# Mutating a nanobody against a TipAS domain

The target is a TipAS antibiotic-recognition domain-containing protein from Planctomycetia: MNDAEIIPRSYQKWRECITVRCGFPLTRSFVTARLEELRNPKHPKTSEFAQKYGSEYLQQVISWFEQAERSAS

The starting nanobody, numbered sequentially along its chain: QVQLVESGGGLVQAGGSLRLSCAASGSISSLARVGWYRQAPGKQRELVAVITSGGSTRYADSVEGRSTISSDNAKNTVYLQLSSLKPEDTAVYYCNAYRPIFVGFAIIYSYWGQGTQVTVSS

Structure prediction before any mutation:
């Protein structure tokens, strides 16, 4: 098996990458913190993410976090 | 960039012990989790043990009670201690790690070592 970058293309795969592969729970506090960073275009990590993966994919990831936020307890 | 190199495999008698090492070229504290997998001839690769960056561990039923996974951050190394070895433990053992790109974002980078052979004779 070779090294690989895993870029999810659906909500279900995105959710699996965070919760199963990386082991982060999608709690309200986790999601809120990530959305604050992702929605800030001056945040260095957000700018770097958009430069590398494109602003369209950044918006898709934001949408997935927003979907998770509606489901969080 | 992270490179994983396994070592510590070899030929061992049933009932014996081995310690496998997975040395990382970068800091293992940046990895979300490190896991050991094994693949016997003609079988699918299976999880053996995993340790998370927070120190939580999980073991496959087949090795629970006979294995310990641990990390040494100063040496950038994860260990798998196997004891009471059985012929059915014969396999190539692989180290695997996930590093989240931009922590908390879903994109991850997956790394695999080349494997180390463990052979348990009866």
């Amino acid at each position: 098996m070779n090294d690989a970058e895993i870029i999810p293309r659906s909500y279900q795969k995105w959710r699996e990458c965070i919760t199963v592969r990386c082991g982060f729970p999608l709690t309200r506090s986790f999601v809120t913190a990530r959305l604050e960073e992702l929605r800030n275009p001056k945040h260095p990590k957000t700018s770097e993410f958009a430069q590398k993966y494109g602003s369209e994919y950044l918006q898709q990831v934001i949408s997935w976090f927003e979907q998770a936020e509606r489901s969080a307890s | 960039q992270v490179q994983l190199v396994e070592s510590g495999g070899g030929l061992v008698q049933a009932g014996g012990s081995l310690r496998l090492s997975c040395a990382a070229s970068g800091s293992i504290s940046s990895l979300a989790r490190v896991g050991w997998y094994r693949q016997a001839p003609g079988k699918q690769r299976e999880l053996v043990a995993v340790i998370t960056s927070g120190g939580s561990t999980r073991y496959a039923d087949s090795v629970e009670g006979r294995s310990t996974i641990s990390s040494d951050n100063a040496k950038n190394t994860v260990y798998l201690q196997l004891s009471s070895l059985k012929p059915e433990d014969t396999a190539v053992y692989y180290c695997n790690a996930y590093r989240p790109i931009f922590v908390g974002f879903a994109i991850i980078y997956s790394y695999w070592g080349q494997g180390t052979q463990v052979t348990v004779s009866s």

All structures and effects here are computed, not measured, and come from comparing predicted interfaces.

## 1. What happens with glycine in place of Ile107 and histidine in place of Tyr109?

In the nanobody's CDR3 loop, Ile107 nestles among the target's Glu5, Ile7, Phe49, Tyr53 and Tyr57, while Tyr109 lies along Ala4 and Glu5. The pair is predicted to be neutral, so the starting design remains the parent. Gly107 gives up that packing and His109 keeps only Glu5, but new contacts from the binder's Phe102 and Ala106 may compensate.

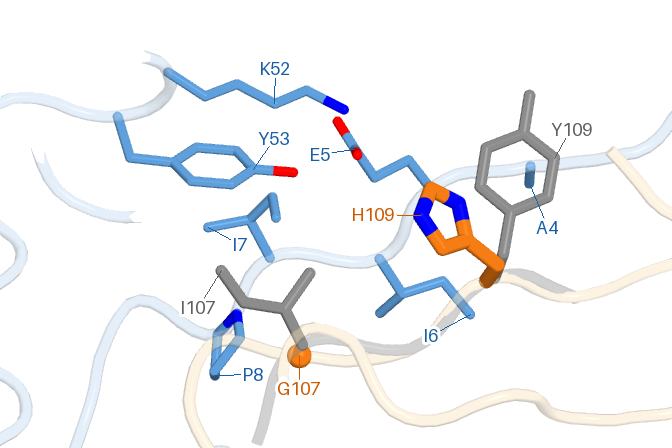
Gly107 and His109 near target Glu5 and Tyr53, with old side chains gray, new ones orange and target residues blue. Throughout, dashed lines are the polar contacts of just the one model drawn; the description keeps to bonds found in a majority of the models.

## 2. How does methionine in place of Val103 fare?

Val103, also in CDR3, only grazes the target's Arg34. The modelled interaction is essentially unchanged, and the parent stays. This variant's pose is too uncertain to explain why.

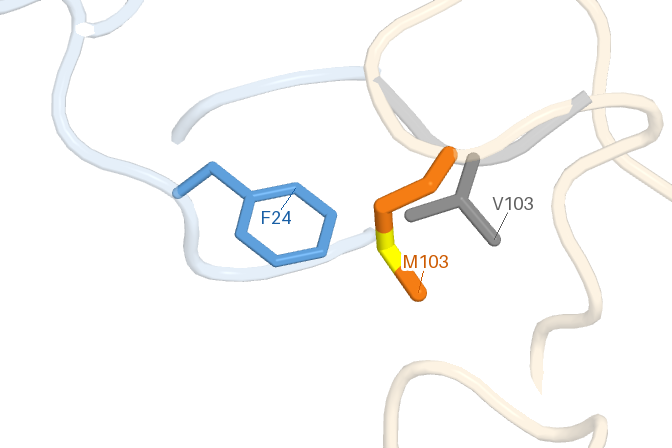
Methionine in place of Val103, with target Phe24.

## 3. What about tyrosine in place of Gly104, lysine in place of Phe105 and glutamate in place of Ala106?

Gly104 skims target residues including Phe24 and Phe30, Phe105 rests on Arg34 and Leu38, and Ala106 meets Trp14 and Ile18. The predicted effect is negative. No reliable pose emerges, but added bulk and charge may suit this largely hydrophobic surface poorly.

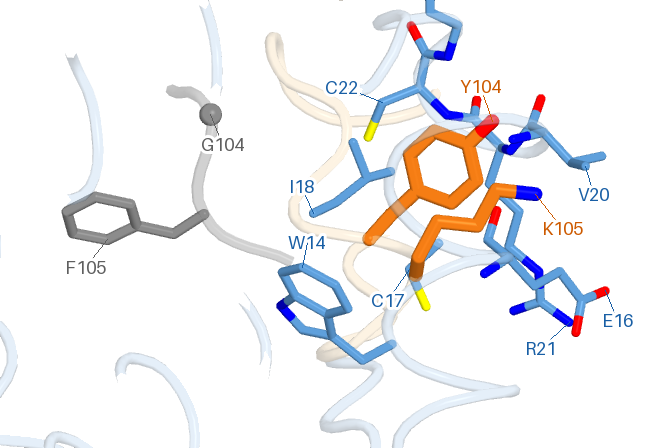
Tyr104 and Lys105 overlaid on the parent's pose, near target Trp14, Ile18 and Arg21.

## 4. What comes of arginine in place of Pro100 and isoleucine in place of Phe102?

Pro100 touches the target's Cys22, and Phe102 lies against Lys45, Glu48 and Phe49. The result is a predicted loss. The binding geometry is unclear, though losing the aromatic ring beside Phe49 could contribute.

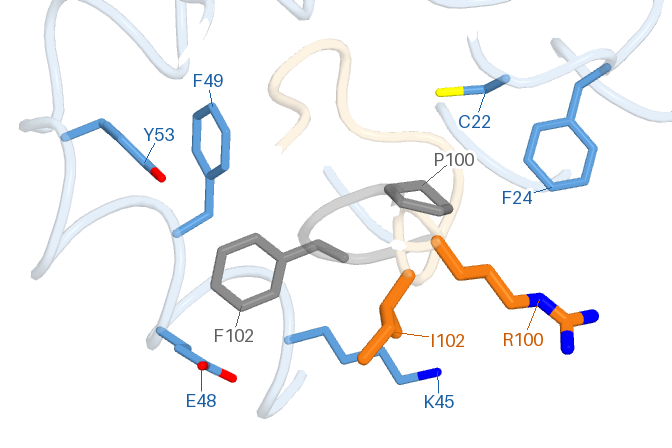
Arg100 and Ile102, with target Cys22, Lys45 and Phe49.

## 5. What follows from histidine in place of Ala106 and tyrosine in place of Ile108?

Ala106 sits against the target's Trp14 and Ile18. Ile108 forms a backbone hydrogen bond with Ile6 and contacts Arg21 and Cys22. The modelled interaction gets weaker. Crowding by the larger rings is plausible, but there is no dependable pose to check.

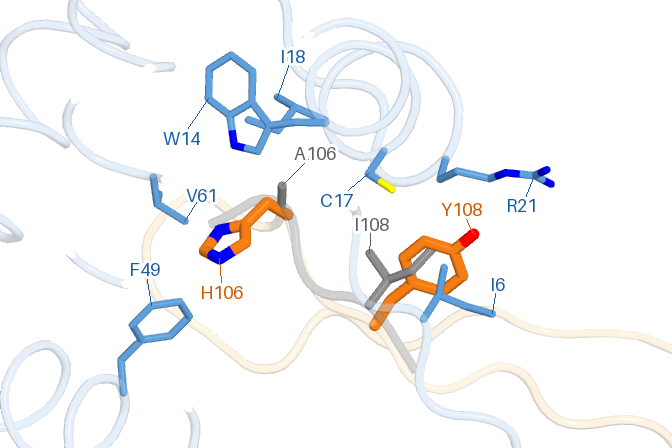
His106 and Tyr108, with target Ile6, Trp14 and Ile18.

## 6. What about asparagine in place of Ile101, methionine in place of Gly104 and asparagine in place of Ser110?

Ile101 leans on the target's Glu5, Gly104 brushes Phe24 and Phe30, and Ser110 pairs its backbone with Ala4. The combination is predicted to be deleterious. With the placement unresolved, no single mutation can be blamed.

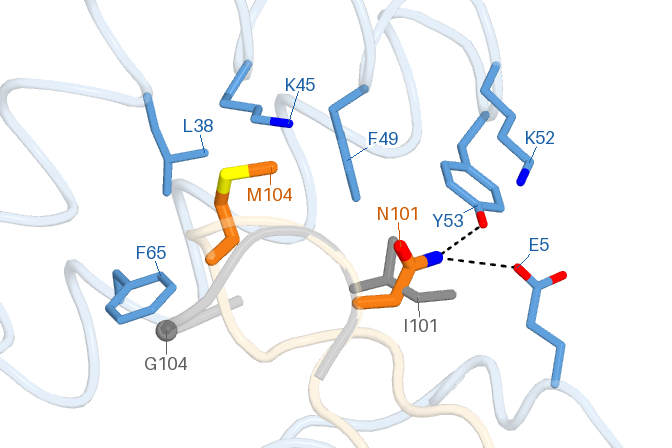
Asn101 and Met104, with target Glu5, Leu38 and Phe65.

## 7. How do proline in place of Ala106 and serine in place of Ile107 fare?

The old residues contact the target's Trp14 and Ile18, and its aromatic cluster around Tyr53, respectively. The predicted effect is negative, and the pose uncertain. Since glycine at 107 is tolerated in the first variant, proline's backbone constraint may matter more than the lost isoleucine.

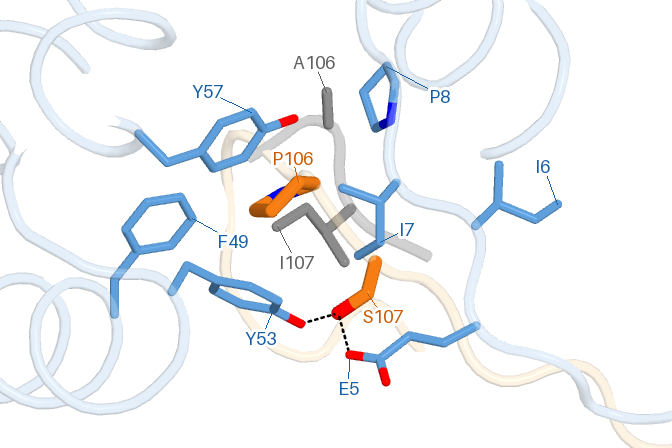
Pro106 and Ser107, with target Ile7, Phe49 and Tyr53.

## 8. What happens with tyrosine in place of Phe105, isoleucine in place of Ala106 and glutamate in place of Tyr111?

Phe105 meets the target's Arg34 and Leu38, Ala106 its Trp14 and Ile18, and Tyr111 its Asp3. This gives a predicted loss. No trustworthy pose results, but every variant enlarging residue 106 has so far lost ground, suggesting limited room.

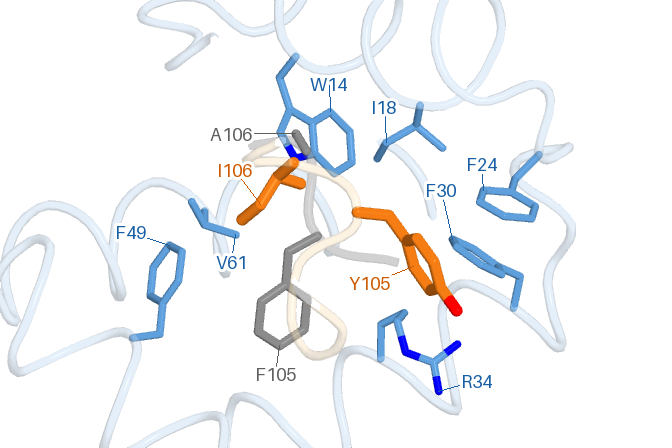
Tyr105 and Ile106, with target Trp14, Ile18 and Arg34.

## 9. What does glycine in place of Val103 do?

Val103 makes only glancing contact with the target's Arg34. The modelled interaction gets much stronger, and this variant becomes the parent. Gly103 itself touches little, but the binder's Phe102 now reaches Tyr53, while Phe105 gains packing against Glu37 and a backbone hydrogen bond to Trp14. Glycine's flexibility probably lets its aromatic neighbors settle in.

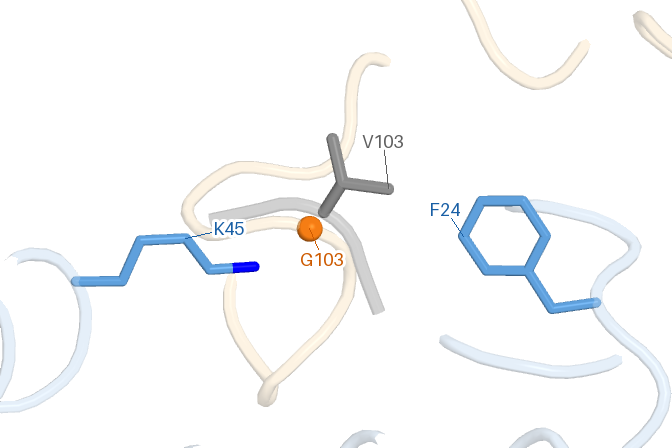
Glycine in place of Val103, with target Phe24 and Lys45.

## 10. What about tryptophan in place of Ile101 and threonine in place of Ile108?

Ile101 just brushes the target's Tyr53, whereas Ile108 fits against Ile6, Cys17, Arg21 and Cys22. The predicted loss is large. The pose is unreliable, but smaller, polar threonine may fill that site poorly, and tryptophan may crowd the loop.

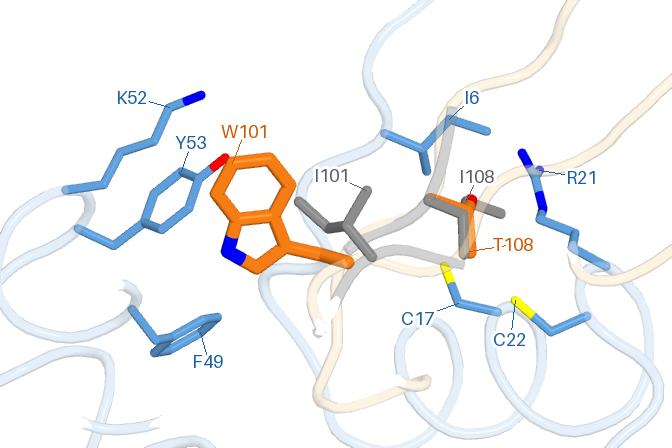
Trp101 and Thr108, with target Ile6, Cys17 and Tyr53.

## 11. How does tyrosine in place of Phe102 compare?

Phe102 is cradled by the target's Lys45, Glu48, Phe49 and Tyr53. The modelled interaction gets weaker. Tyr102 keeps the other contacts but loses Tyr53, suggesting that the added hydroxyl shifts the ring without finding a hydrogen-bond partner on the target.

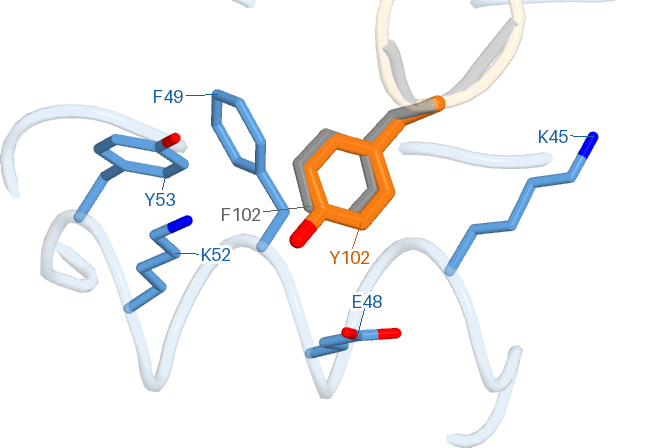
Tyrosine in place of Phe102, with target Phe49 and Tyr53.

## 12. What comes of proline in place of Ala32, threonine in place of Gly103 and leucine in place of Ser110?

Ala32, in CDR1, touches the target's Cys22, Gly103 skims Lys45, and Ser110 bonds to Ala4's backbone. The predicted effect is negative. Thr103 gains Phe24 and a backbone hydrogen bond to Lys45, and Leu110 reaches Ile6. However, Pro32 loosens its hold on Cys22 and the binder's Phe105 loses its bond to Trp14, perhaps because the loop shifts.

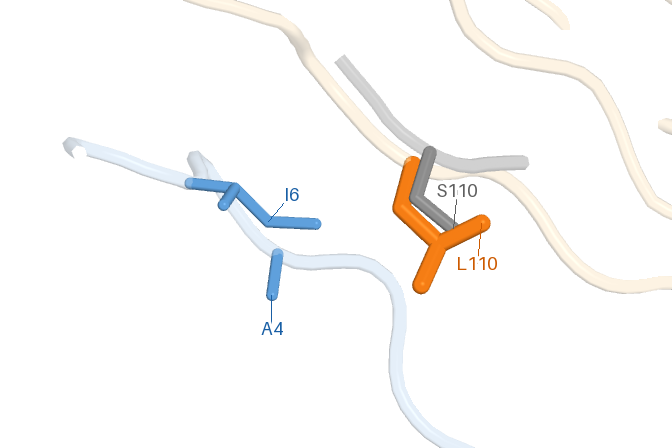
Leucine in place of Ser110, with target Ala4 and Ile6.

## 13. What follows from alanine in place of Pro100, glycine in place of Ala106 and glutamate in place of Ser110?

Pro100 contacts the target's Cys22 and Phe24, Ala106 meets Val61, and Ser110 pairs with Ala4. Together the mutations bring a predicted gain and are carried forward. Ala100 keeps Phe24, Gly106 lightly touches Trp14 and Ile18, Glu110 adds Ile6, and the binder's Tyr98 hydrogen-bonds to Arg21. A more pliable loop may help, though no mutation is tested alone.

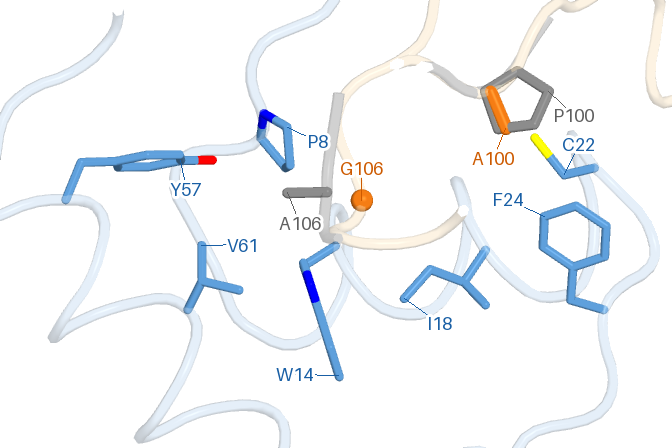
Ala100 and Gly106, with target Trp14, Phe24 and Val61.

## 14. How do leucine in place of Ile101 and valine in place of Ile107 fare?

Ile101 grazes the target's Glu5, and Ile107 occupies the site lined by Ile7, Phe49, Tyr53 and Tyr57. The pair is predicted to be beneficial and joins the parent. Val107 retains the same partners and Leu101 stays peripheral. A subtle reseating may be responsible, as the binder's Arg33 now meets Cys22 and Tyr109 meets Ala4.

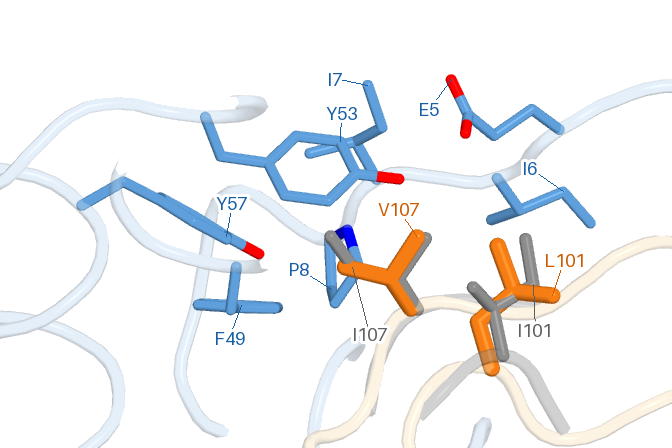
Leu101 and Val107, with target Ile7, Tyr53 and Tyr57.

## 15. What happens with aspartate in place of Gly104 and lysine in place of Phe105?

Gly104 passes close to the target's Phe24, Phe30 and Arg34, while Phe105 spans Arg34, Glu37, Leu38, Lys45 and Phe49. The modelled interaction gets much weaker. Asp104 forms a salt bridge with Arg34 and Lys105 with Glu37, but each also approaches a like charge. That repulsion, burying charges among hydrophobic residues and lost CDR1 packing probably outweigh the bridges.

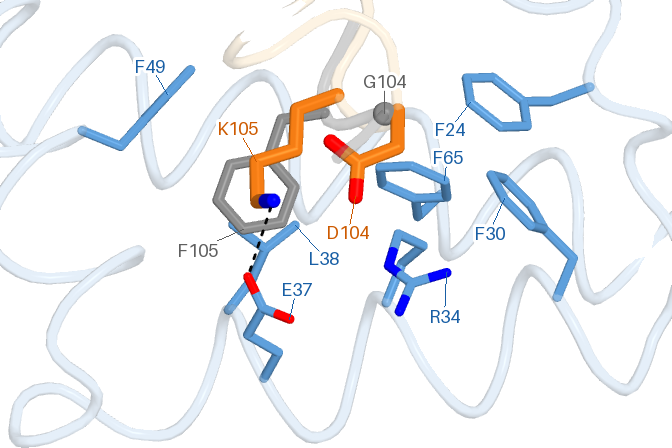
Asp104 and Lys105, with target Arg34, Glu37 and Leu38.

## 16. What about serine in place of Arg33 and asparagine in place of Tyr109?

Arg33 hydrogen-bonds to the backbone of the target's Val20 and touches Cys22, while Tyr109 covers Ala4 and Glu5. The predicted effect is positive, making this the parent. Ser33 bonds to Arg21's backbone instead, and Asn109 makes only light contact. The binder's Leu101 now presses on Glu5 and Trp112 pairs its backbone with Asn2, so smaller side chains may allow a closer fit.

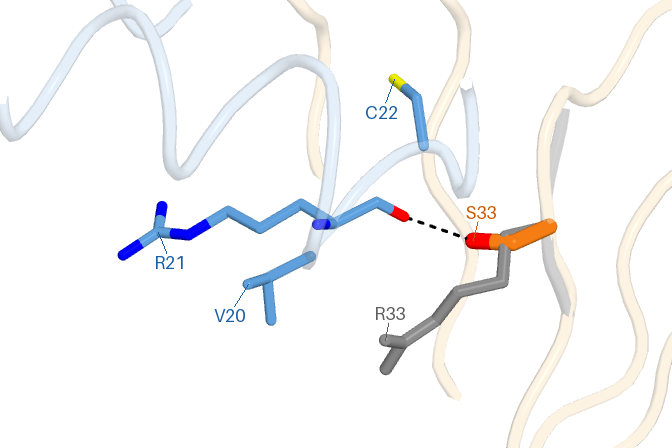
Serine in place of Arg33, with target Val20, Arg21 and Cys22.

## 17. What comes of methionine in place of Ser33 and asparagine in place of Glu110?

Ser33 bonds to the backbone of the target's Arg21, and Glu110 pairs with Ala4 while contacting Ile6. A large predicted loss follows. Met33 lacks that hydrogen bond, Asn110 keeps Ala4 but loses Ile6, and the binder's Trp112 parts from Asn2. Weaker anchoring at both sites is a likely cause.

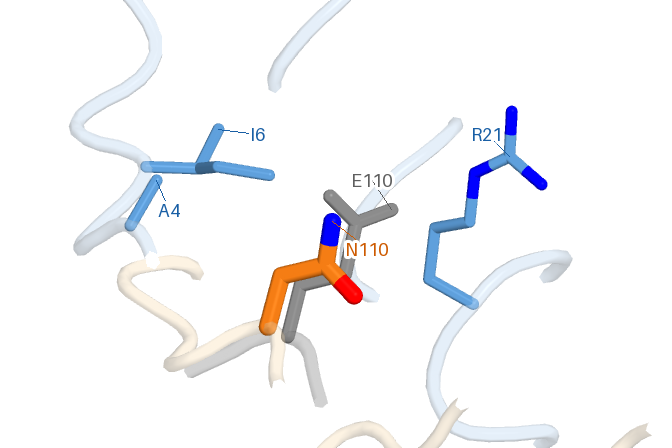
Asparagine in place of Glu110, with target Ala4, Ile6 and Arg21.

## 18. How do isoleucine in place of Arg58, leucine in place of Gly106 and asparagine in place of Ile108 fare?

Arg58, in CDR2, skims the target's Val20, Gly106 lies near Trp14, and Ile108 sits against Ile6 and Cys17. The predicted effect is strongly negative. Although no pose is convincing, the result fits earlier losses from variants that enlarge residue 106 or replace Ile108.

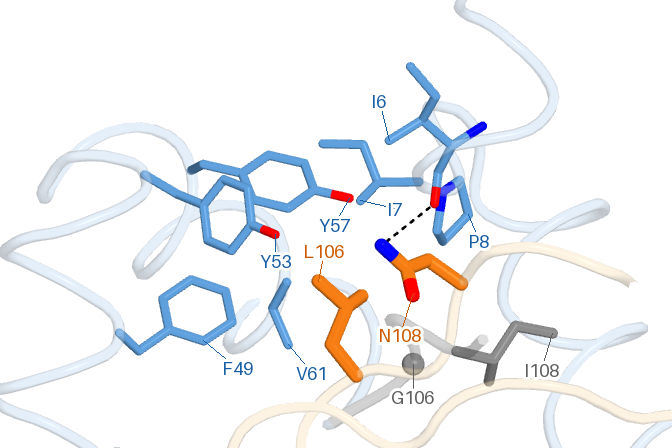
Leu106 and Asn108, with target Ile6, Phe49 and Val61.

## 19. What follows from aspartate in place of Arg58, tryptophan in place of Tyr98 and leucine in place of Ala100?

Arg58 grazes the target's Val20, Tyr98 rests on Arg21, and Ala100 on Phe24. The variant is predicted to be strongly deleterious. Asp58 finds no stable partner, while Trp98 adds Ile6 and Leu100 adds Cys22. The extra bulk may displace CDR3, since the binder's Leu101, Phe102 and Val107 lose Glu5, Lys45 and Tyr57, respectively.

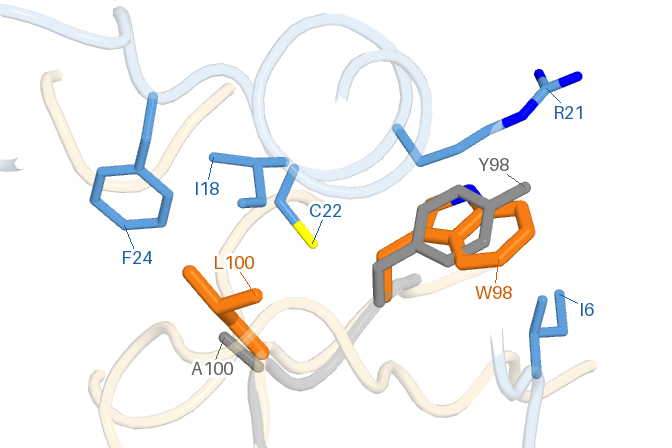
Trp98 and Leu100, with target Ile6, Arg21 and Phe24.

## What the target wants from a binder

The best design is variant 16, a large predicted gain over the start with a confidently modelled interface: QVQLVESGGGLVQAGGSLRLSCAASGSISSLASVGWYRQAPGKQRELVAVITSGGSTRYADSVEGRSTISSDNAKNTVYLQLSSLKPEDTAVYYCNAYRALFGGFGVINEYWGQGTQVTVSS

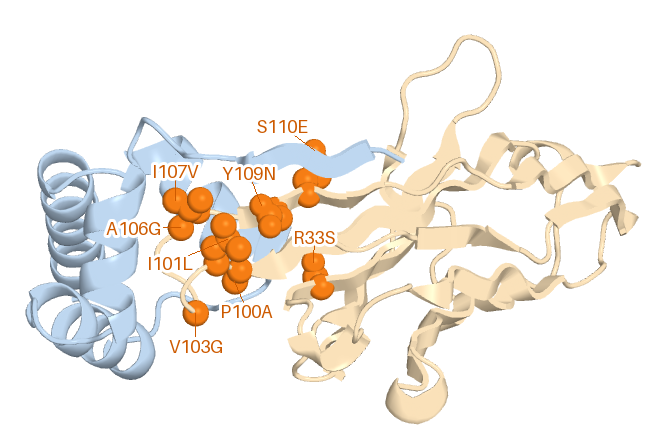
The final complex, with the target pale blue, the binder pale orange and mutated side chains as orange spheres.

It carries Ser33, Ala100, Leu101, Gly103, Gly106, Val107, Asn109 and Glu110. Only Gly103 is shown to help on its own in the predictions.

The predictions favor an interface carried by CDR3, with phenylalanines at 102 and 105 against the target's helices around Phe49 and Leu38. They favor aliphatic residues beside them: valine at 107 by Tyr53 and Tyr57, and isoleucine at 108 by Ile6 and Cys17. The binder's backbone at 108, 110 and 112 pairs with the target's N-terminal strand, while Ser33 bonds to Arg21's backbone.

Small residues appear to suit the positions in between, with alanine at 100 and glycine at 103, 104 and 106. The predictions disfavor a hydroxyl on Phe102 and, judging from combined mutations, bulk at 100, 104 or 106, polar replacements for Ile108, and charges at 104 and 105, even when they form salt bridges.